Editing a minibinder against PTS sugar transporter subunit IIA

The target is the bacterial PTS sugar transporter subunit IIA: MRLSDFISKRLINLNLQAKGKKETLEELTDLLARQRIIPDREKMVNVLLERESLGSTGVGNGIAIPHTKTDLVKKITIVFGKSEKGIDFDSLDKNPVYLVFLIIAPEEAYETYLRVLARISRLLHEEKIRKGLRAAQSPRQVINLIRKEEKEAEE

The starting binder is: YRAWLEAMEAINELLDEIPDGIDKKDFEKRIKEIKDAFKKEPFAKIVADDLDTARGFFEQVQEERRRAQ

Here is the predicted structure of the unmutated complex.
């Protein structure tokens, strides 16, 4: 299973304007709505905020990985966003977040959901990858970086 | 971040055992072990919820095996 097979160029926002957690989730959800992937923007935002209430997914190193299962999507959906200025995402290390991977899956997509979550977590552990994602200037560059890292990991 | 990665990898290692036929008793023991290992982390409730998703996979695989018989 390759992450690059689940990440669409049209679901990448390279210039998040949000300054806080809710605004970030709204901005990413707006992209999903504009791409007609979800039927109810407000319901999606509320689901994400409720999931965040269990604890922040700002897991450190400038990364947030908000994730939930909901039947508002028909298939596993990944939205990538980056912020140049930084986001107050209530991160566990109390630092700004610059890279956000939003993962949404249908309620019964149990295995793929957890596999994708772990693969994104593993990918972002590498400082080289975090720096590359922050420097990316096009969605194609994002996809190519991830694809290249996956090929190297296979070696 | 490191603790988070360790939790996600532990869950994924458990997922690998499900197709190999881990029984329910051993599966629930592994769930408890993972919960206990991360129960003091600020993301502990997230881990518990993700483990409920792993239970969903376990039951999905068991149901598929019953239908194939």

Every structure and outcome here comes from computer prediction, not from an assay.

The first round makes L15Q in the binder's first helix, where the leucine rests against target L114 and R115. The edit is predicted to be harmful, and the starting design remains the incumbent. The glutamine still meets L114 but trades R115 for E111, hydrogen bonding to its backbone. That bond probably does not repay placing a polar amide beside a target leucine.

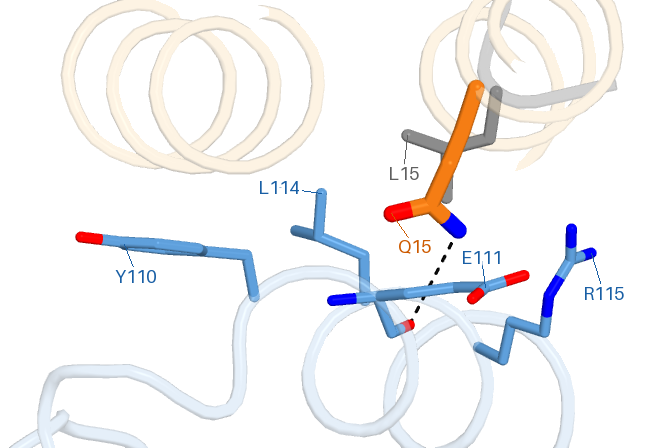
Close-up of L15Q with target Y110, E111, L114 and R115, showing the old side chain in gray, the new one in orange and target residues in blue. Only one of the repeated predictions is pictured each time, with dashes for its possible hydrogen bonds; the text goes by what most predictions agree on, which may be fewer bonds.

Round two combines D16E, I46V and T53K. In the first helix, D16 forms a salt bridge with target R115. In the third, I46 touches target L54 and G55, and T53 lies against target K69, Y110, Y113 and L114. The variant is expected to be a weaker binder and is dropped. V46 and K53 keep their neighbors, but E16 loses the bridge. That loss may matter, as may setting a lysine beside target K69.

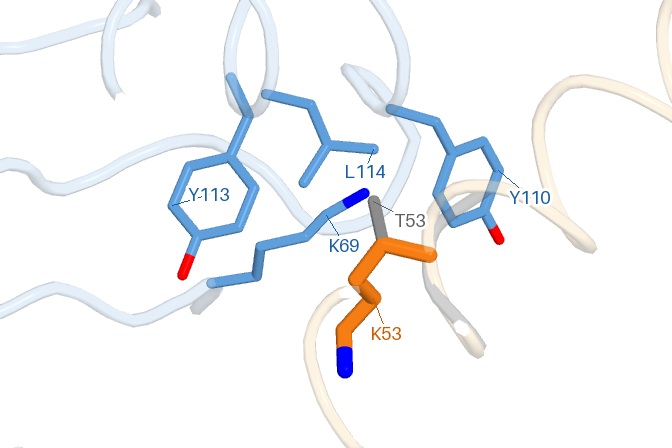
T53K with target K69, Y110, Y113 and L114.

Round three tries G56N, at a third-helix glycine that only grazes target Y110. The edit is predicted to be harmless, and the incumbent stays. The asparagine makes fuller contact with the tyrosine, which seems to add little.

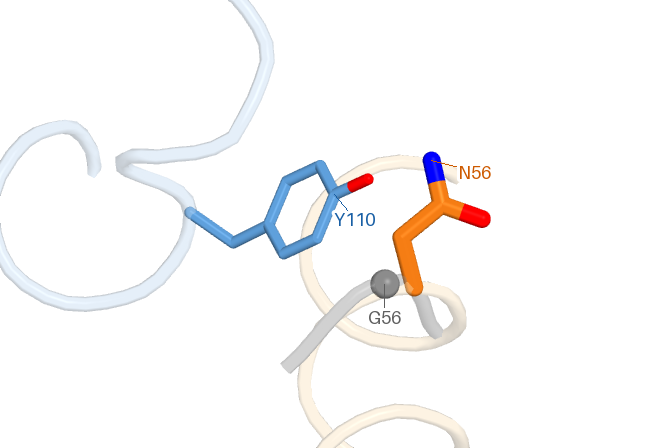
G56N with target Y110.

Round four makes D50N. This third-helix aspartate forms a salt bridge with target R51, hydrogen bonds to target H67 and touches L114. The edit is predicted to be helpful, and the variant becomes the incumbent. The asparagine hydrogen bonds to both R51 and H67 and keeps the leucine contact. A neutral amide probably costs less to strip of water than a carboxylate, while still serving both polar partners.

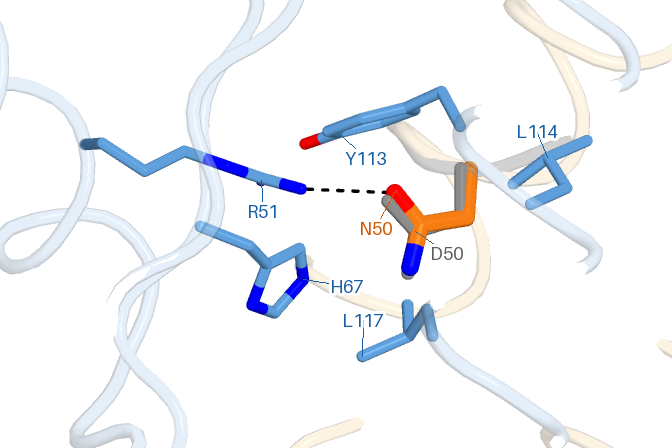
D50N with target R51, H67, Y113, L114 and L117.

Round five brings Y1S, N12Y and T53W. At the binder's N-terminus, Y1 spreads across target V59, G60, N61, I63, S121, L124 and H125. N12, in the first helix, hydrogen bonds to target R115 and touches A118, while T53 now also hydrogen bonds to target K69. The set is predicted to be neutral and is not kept. S1 gives up nearly all the tyrosine's contact, Y12 gains a hydrogen bond to target R119, and W53 keeps the same neighbors without the K69 bond. Gains and losses may cancel, or the large terminal ring may be dispensable.

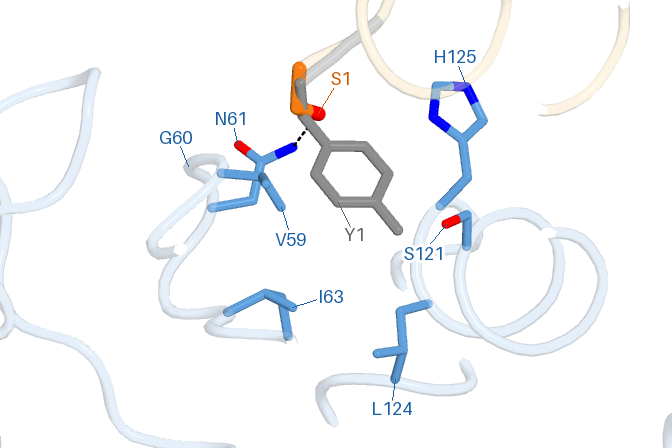
Y1S with target V59, G60, N61, I63, S121, L124 and H125.

Round six joins L5F, L15I and G56K. L5, in the first helix, sits against target S121, R122 and H125; L15 meets target L114 and R115; G56 skims target Y110. Predicted binding is about the same, so the incumbent stands. F5 retains R122 and H125, I15 keeps both partners, and K56 reaches the tyrosine. Positions 5 and 15 stay hydrophobic, which may explain the tolerance.

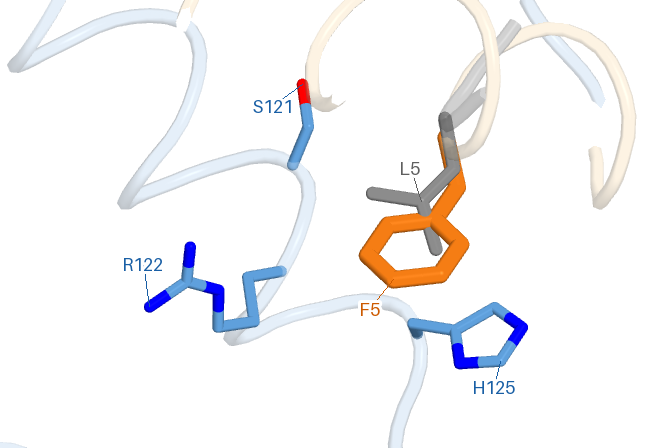
L5F with target S121, R122 and H125.

In round seven the edit is D49N, at a third-helix aspartate that touches target L54 and forms a salt bridge with target R51. It is predicted to be harmless but is not adopted. A hydrogen bond to R51 replaces the bridge, suggesting that a polar partner is enough here.

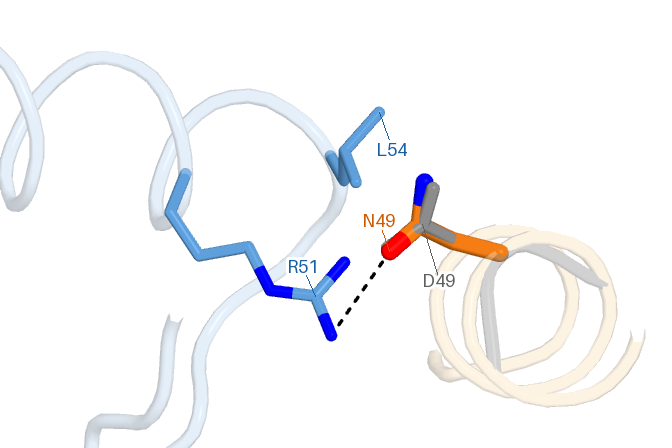
D49N with target R51 and L54.

Round eight changes the first helix with I11V, L15Y and D16E. I11 touches target L114, L15 touches L114 and R115, and D16 pairs with R115. The result is expected to be a much weaker binder and is discarded. V11 scarcely reaches L114, while E16 keeps the bridge. Y15 leaves R115 for target Y110 and E111, hydrogen bonding to their backbones. The ring may be too bulky for this site, though the shorter valine could also contribute.

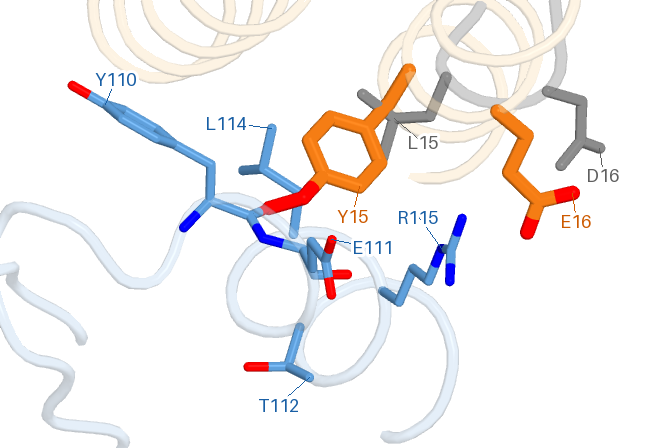
L15Y and D16E with target Y110, E111, T112, L114 and R115.

Round nine tests F43R, in the loop before the third helix, where the phenylalanine leans on target L92. The edit is predicted to be harmful and is left behind. The arginine still touches L92 and adds hydrogen bonds to the backbone of target S56 and G58. These probably fail to make up for replacing a hydrophobic ring with a charged group.

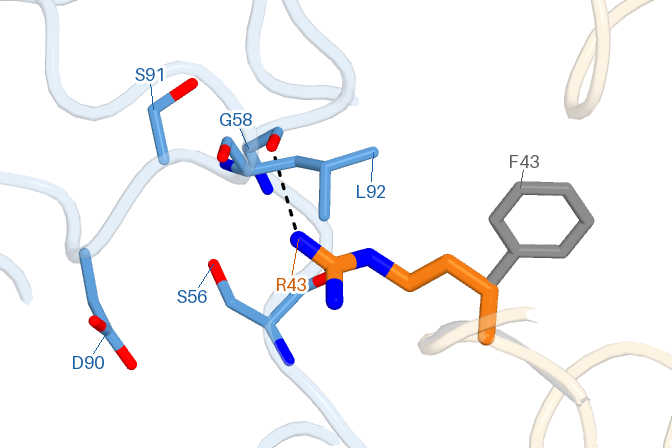
F43R with target S56, G58, D90, S91 and L92.

Round ten applies R2E, N12D and P19K along the first helix. Neither R2 nor P19 has a consistent partner on the target, while N12 hydrogen bonds to target R115 and touches A118. The variant is expected to be a stronger binder, and all three edits enter the incumbent. E2 hydrogen bonds to target H125, D12 forms salt bridges with target R115 and R122, and K19 forms one with target E111. Better matching of charges is the likely reason, though no single edit can be credited.

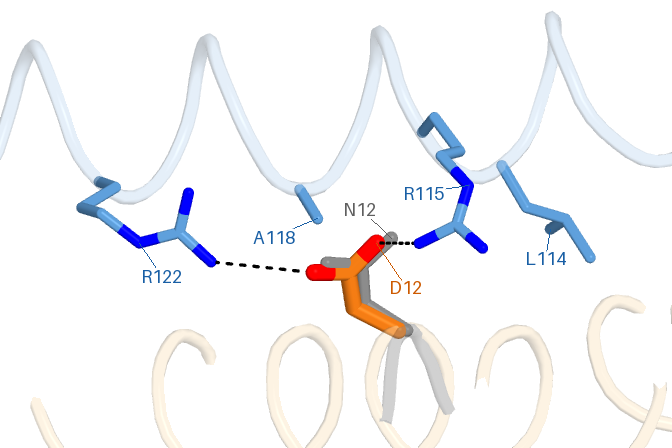
N12D with target L114, R115, A118 and R122.

Round eleven combines L5E, T53W and A54F. L5 lies on target S121, R122 and H125, T53 hydrogen bonds to target K69 beside Y110, Y113 and L114, and third-helix A54 just brushes L114. The combination is predicted to be very harmful and is rejected. E5 hydrogen bonds to H125, while binder E2 loses its own bond to that histidine. W53 leaves K69 and Y113, and F54 presses on L114. Since T53W was tolerated in round five, crowding by two adjacent rings or the loss of hydrophobic L5 is a likelier cause than tryptophan alone.

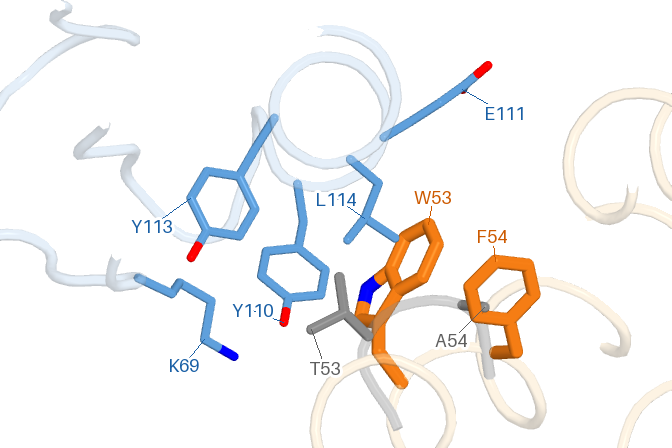
T53W and A54F with target K69, Y110, E111, Y113 and L114.

Round twelve makes K19V, replacing the lysine paired with target E111. The edit is predicted to be harmless, and the lysine stays. The valine hardly reaches the target, so this salt bridge seems dispensable, and the gain in round ten may owe more to the acidic residues or to removing proline from a helix.

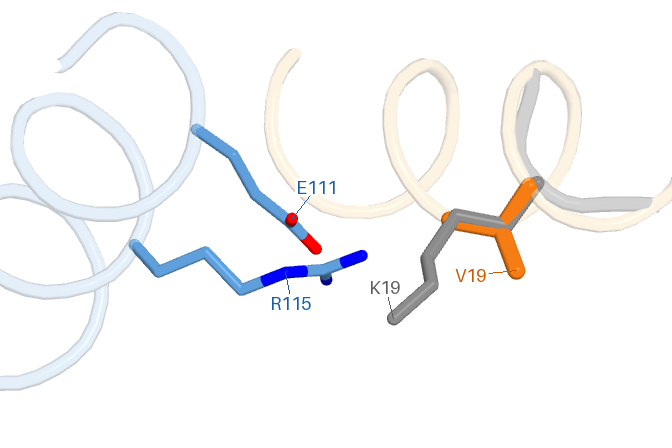
K19V with target E111 and R115.

Round thirteen tries I11L, where the isoleucine touches target L114. No real change in binding is predicted, and the incumbent holds. The leucine makes no lasting contact with the target, so position 11 appears to be a minor contributor.

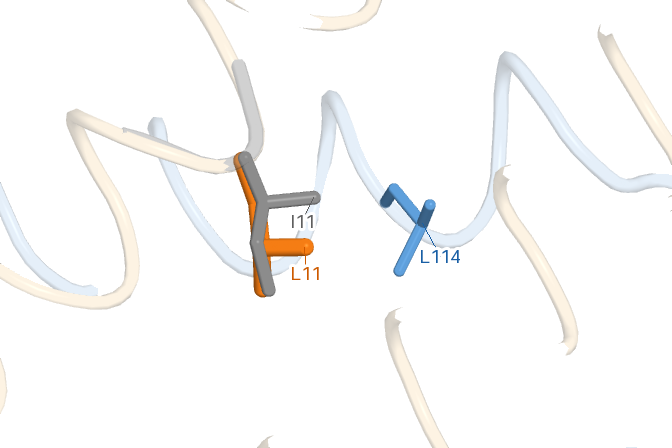
I11L with target L114.

Round fourteen takes D16E alone, at the aspartate paired with target R115. It is predicted to be harmless and is not retained. The longer acid keeps the salt bridge, which suggests that other edits drove the losses in rounds two and eight.

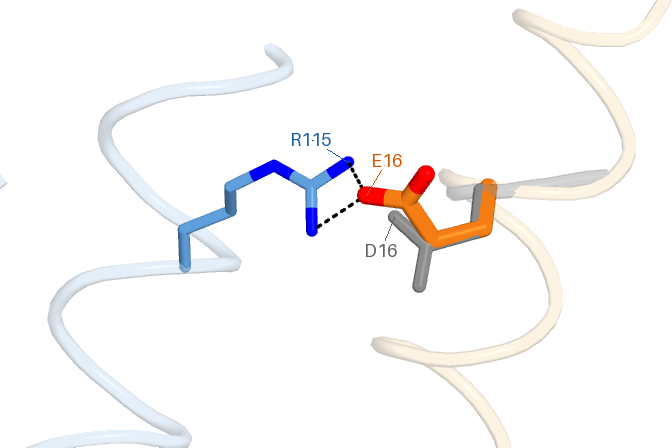
D16E with target R115.

Round fifteen groups Y1W, L5I and Q60L. Y1 covers the target's V59 to N61 loop and the helix around S121, hydrogen bonding to the S121 backbone. L5 meets target S121, R122 and H125, and third-helix Q60 touches target Y110. A much weaker binder is expected, and the edits are dropped. W1 loses G60, N61 and the hydrogen bond, I5 loses R122, and L60 all but leaves Y110. All three sites give something up, so the cause cannot be assigned.

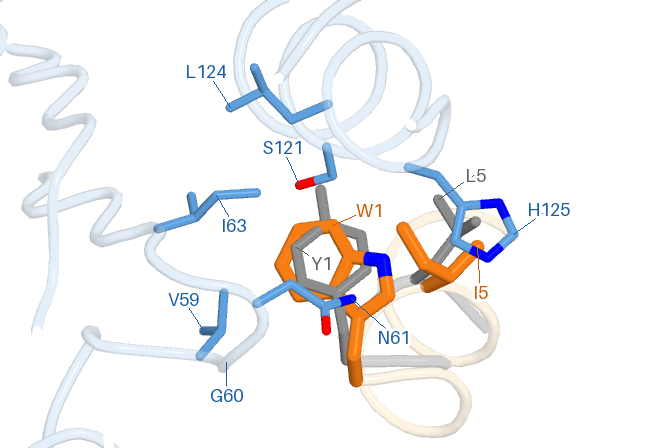
Y1W and L5I with target V59, G60, N61, I63, S121, L124 and H125.

Round sixteen makes W4S, L5H and N50F. W4, in the first helix, rests on target V59 and H67 and hydrogen bonds to S121. L5 touches target S121, R122 and H125, and N50 hydrogen bonds to target R51 and H67. The set is predicted to be harmful, leaving the incumbent in place. S4 only skims V59, H5 hydrogen bonds to S121, and F50 gains target L117 but forfeits both hydrogen bonds. Losing either the indole or the amide could account for the decline.

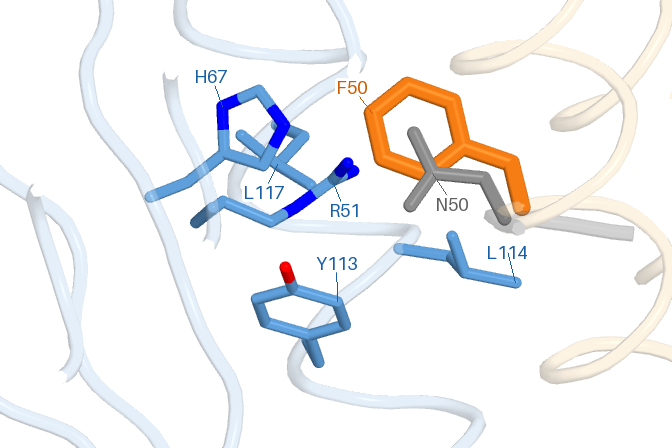
N50F with target R51, H67, Y113, L114 and L117.

Round seventeen makes Y1V, replacing the tyrosine that spans the target's V59 to N61 loop and the helix around S121. The variant is expected to be a stronger binder and takes over as incumbent. The valine touches only target G60 and N61, so the amount of contact does not explain the gain. A compact side chain may simply fit more easily, consistent with the tolerated set containing serine and the harmful one containing tryptophan.

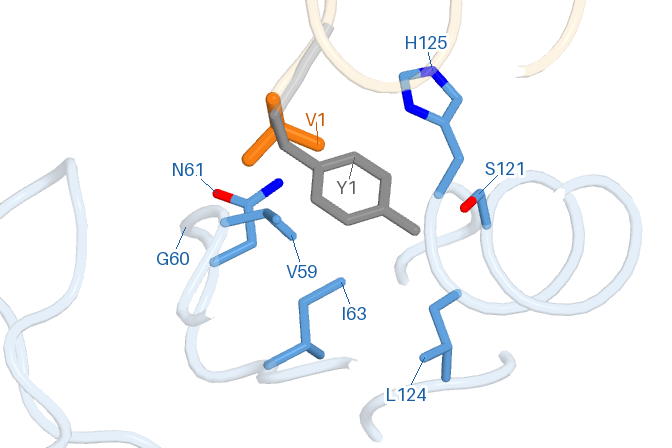
Y1V with target V59, G60, N61, I63, S121, L124 and H125.

Round eighteen tests L15F, at the leucine lying against target L114 and R115. The edit is predicted to be very harmful and is discarded. Like tyrosine earlier, the ring leaves R115 for target Y110 and E111. Hydrophobicity alone appears insufficient: the site probably needs the size and shape of leucine or isoleucine.

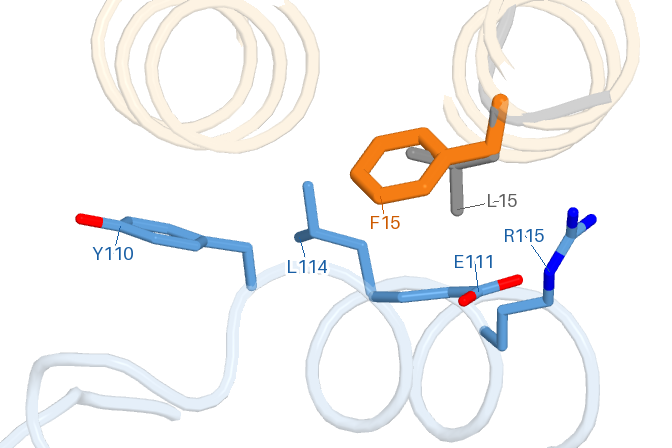
L15F with target Y110, E111, L114 and R115.

Round nineteen makes F57L in the third helix, where the ring touches target Y110 and E111. The edit is predicted to be harmless, and the incumbent is unchanged. The leucine keeps only E111, so an aromatic contact with Y110 seems optional.

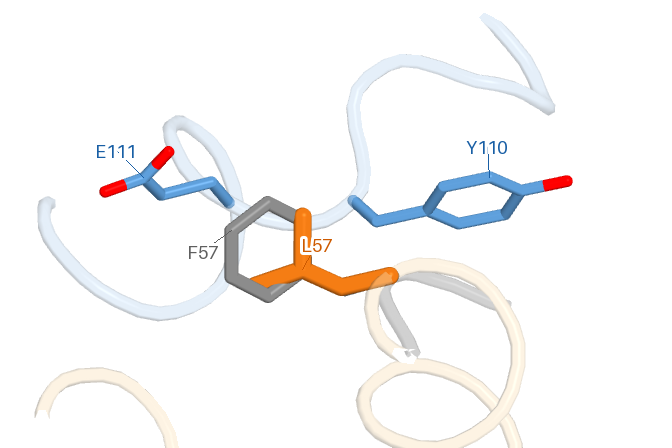
F57L with target Y110 and E111.

The best design carries Y1V, R2E, N12D, P19K and D50N, and is expected to be a much stronger binder than the start: VEAWLEAMEAIDELLDEIKDGIDKKDFEKRIKEIKDAFKKEPFAKIVADNLDTARGFFEQVQEERRRAQ

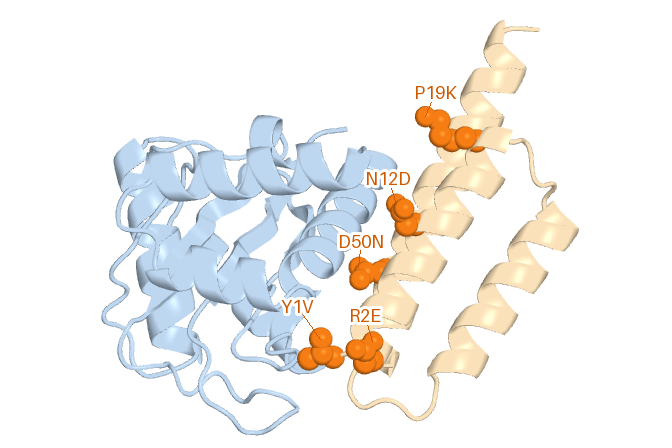
The final complex, with the target in pale blue, the binder in pale orange and side chains that differ from the start as orange spheres.

The predictions favor a binder that lays hydrophobic side chains along the target helix from L114 to H125 and meets its arginines with acids. Binder position 15, against target L114 and R115, is the most clearly selective: leucine suits it, isoleucine appears tolerated, and aromatic rings or glutamine are best avoided. Binder W4, L5 and M8 continue this hydrophobic face, though none was edited alone. Acids at binder positions 9, 12 and 16 pair with target R115 and R122, and E2 reaches target H125.

Elsewhere, the predictions favor a neutral amide at binder position 50 for target R51 and H67, phenylalanine over arginine at position 43 against target L92, and compact valine over tyrosine at position 1. Positions 11, 19, 49, 56 and 57 accept the single edits tried, while paired bulky rings at 53 and 54 look risky. At positions 15 and 43, new hydrogen bonds to the target's backbone are not predicted to compensate for losing a well-fitted hydrophobic side chain.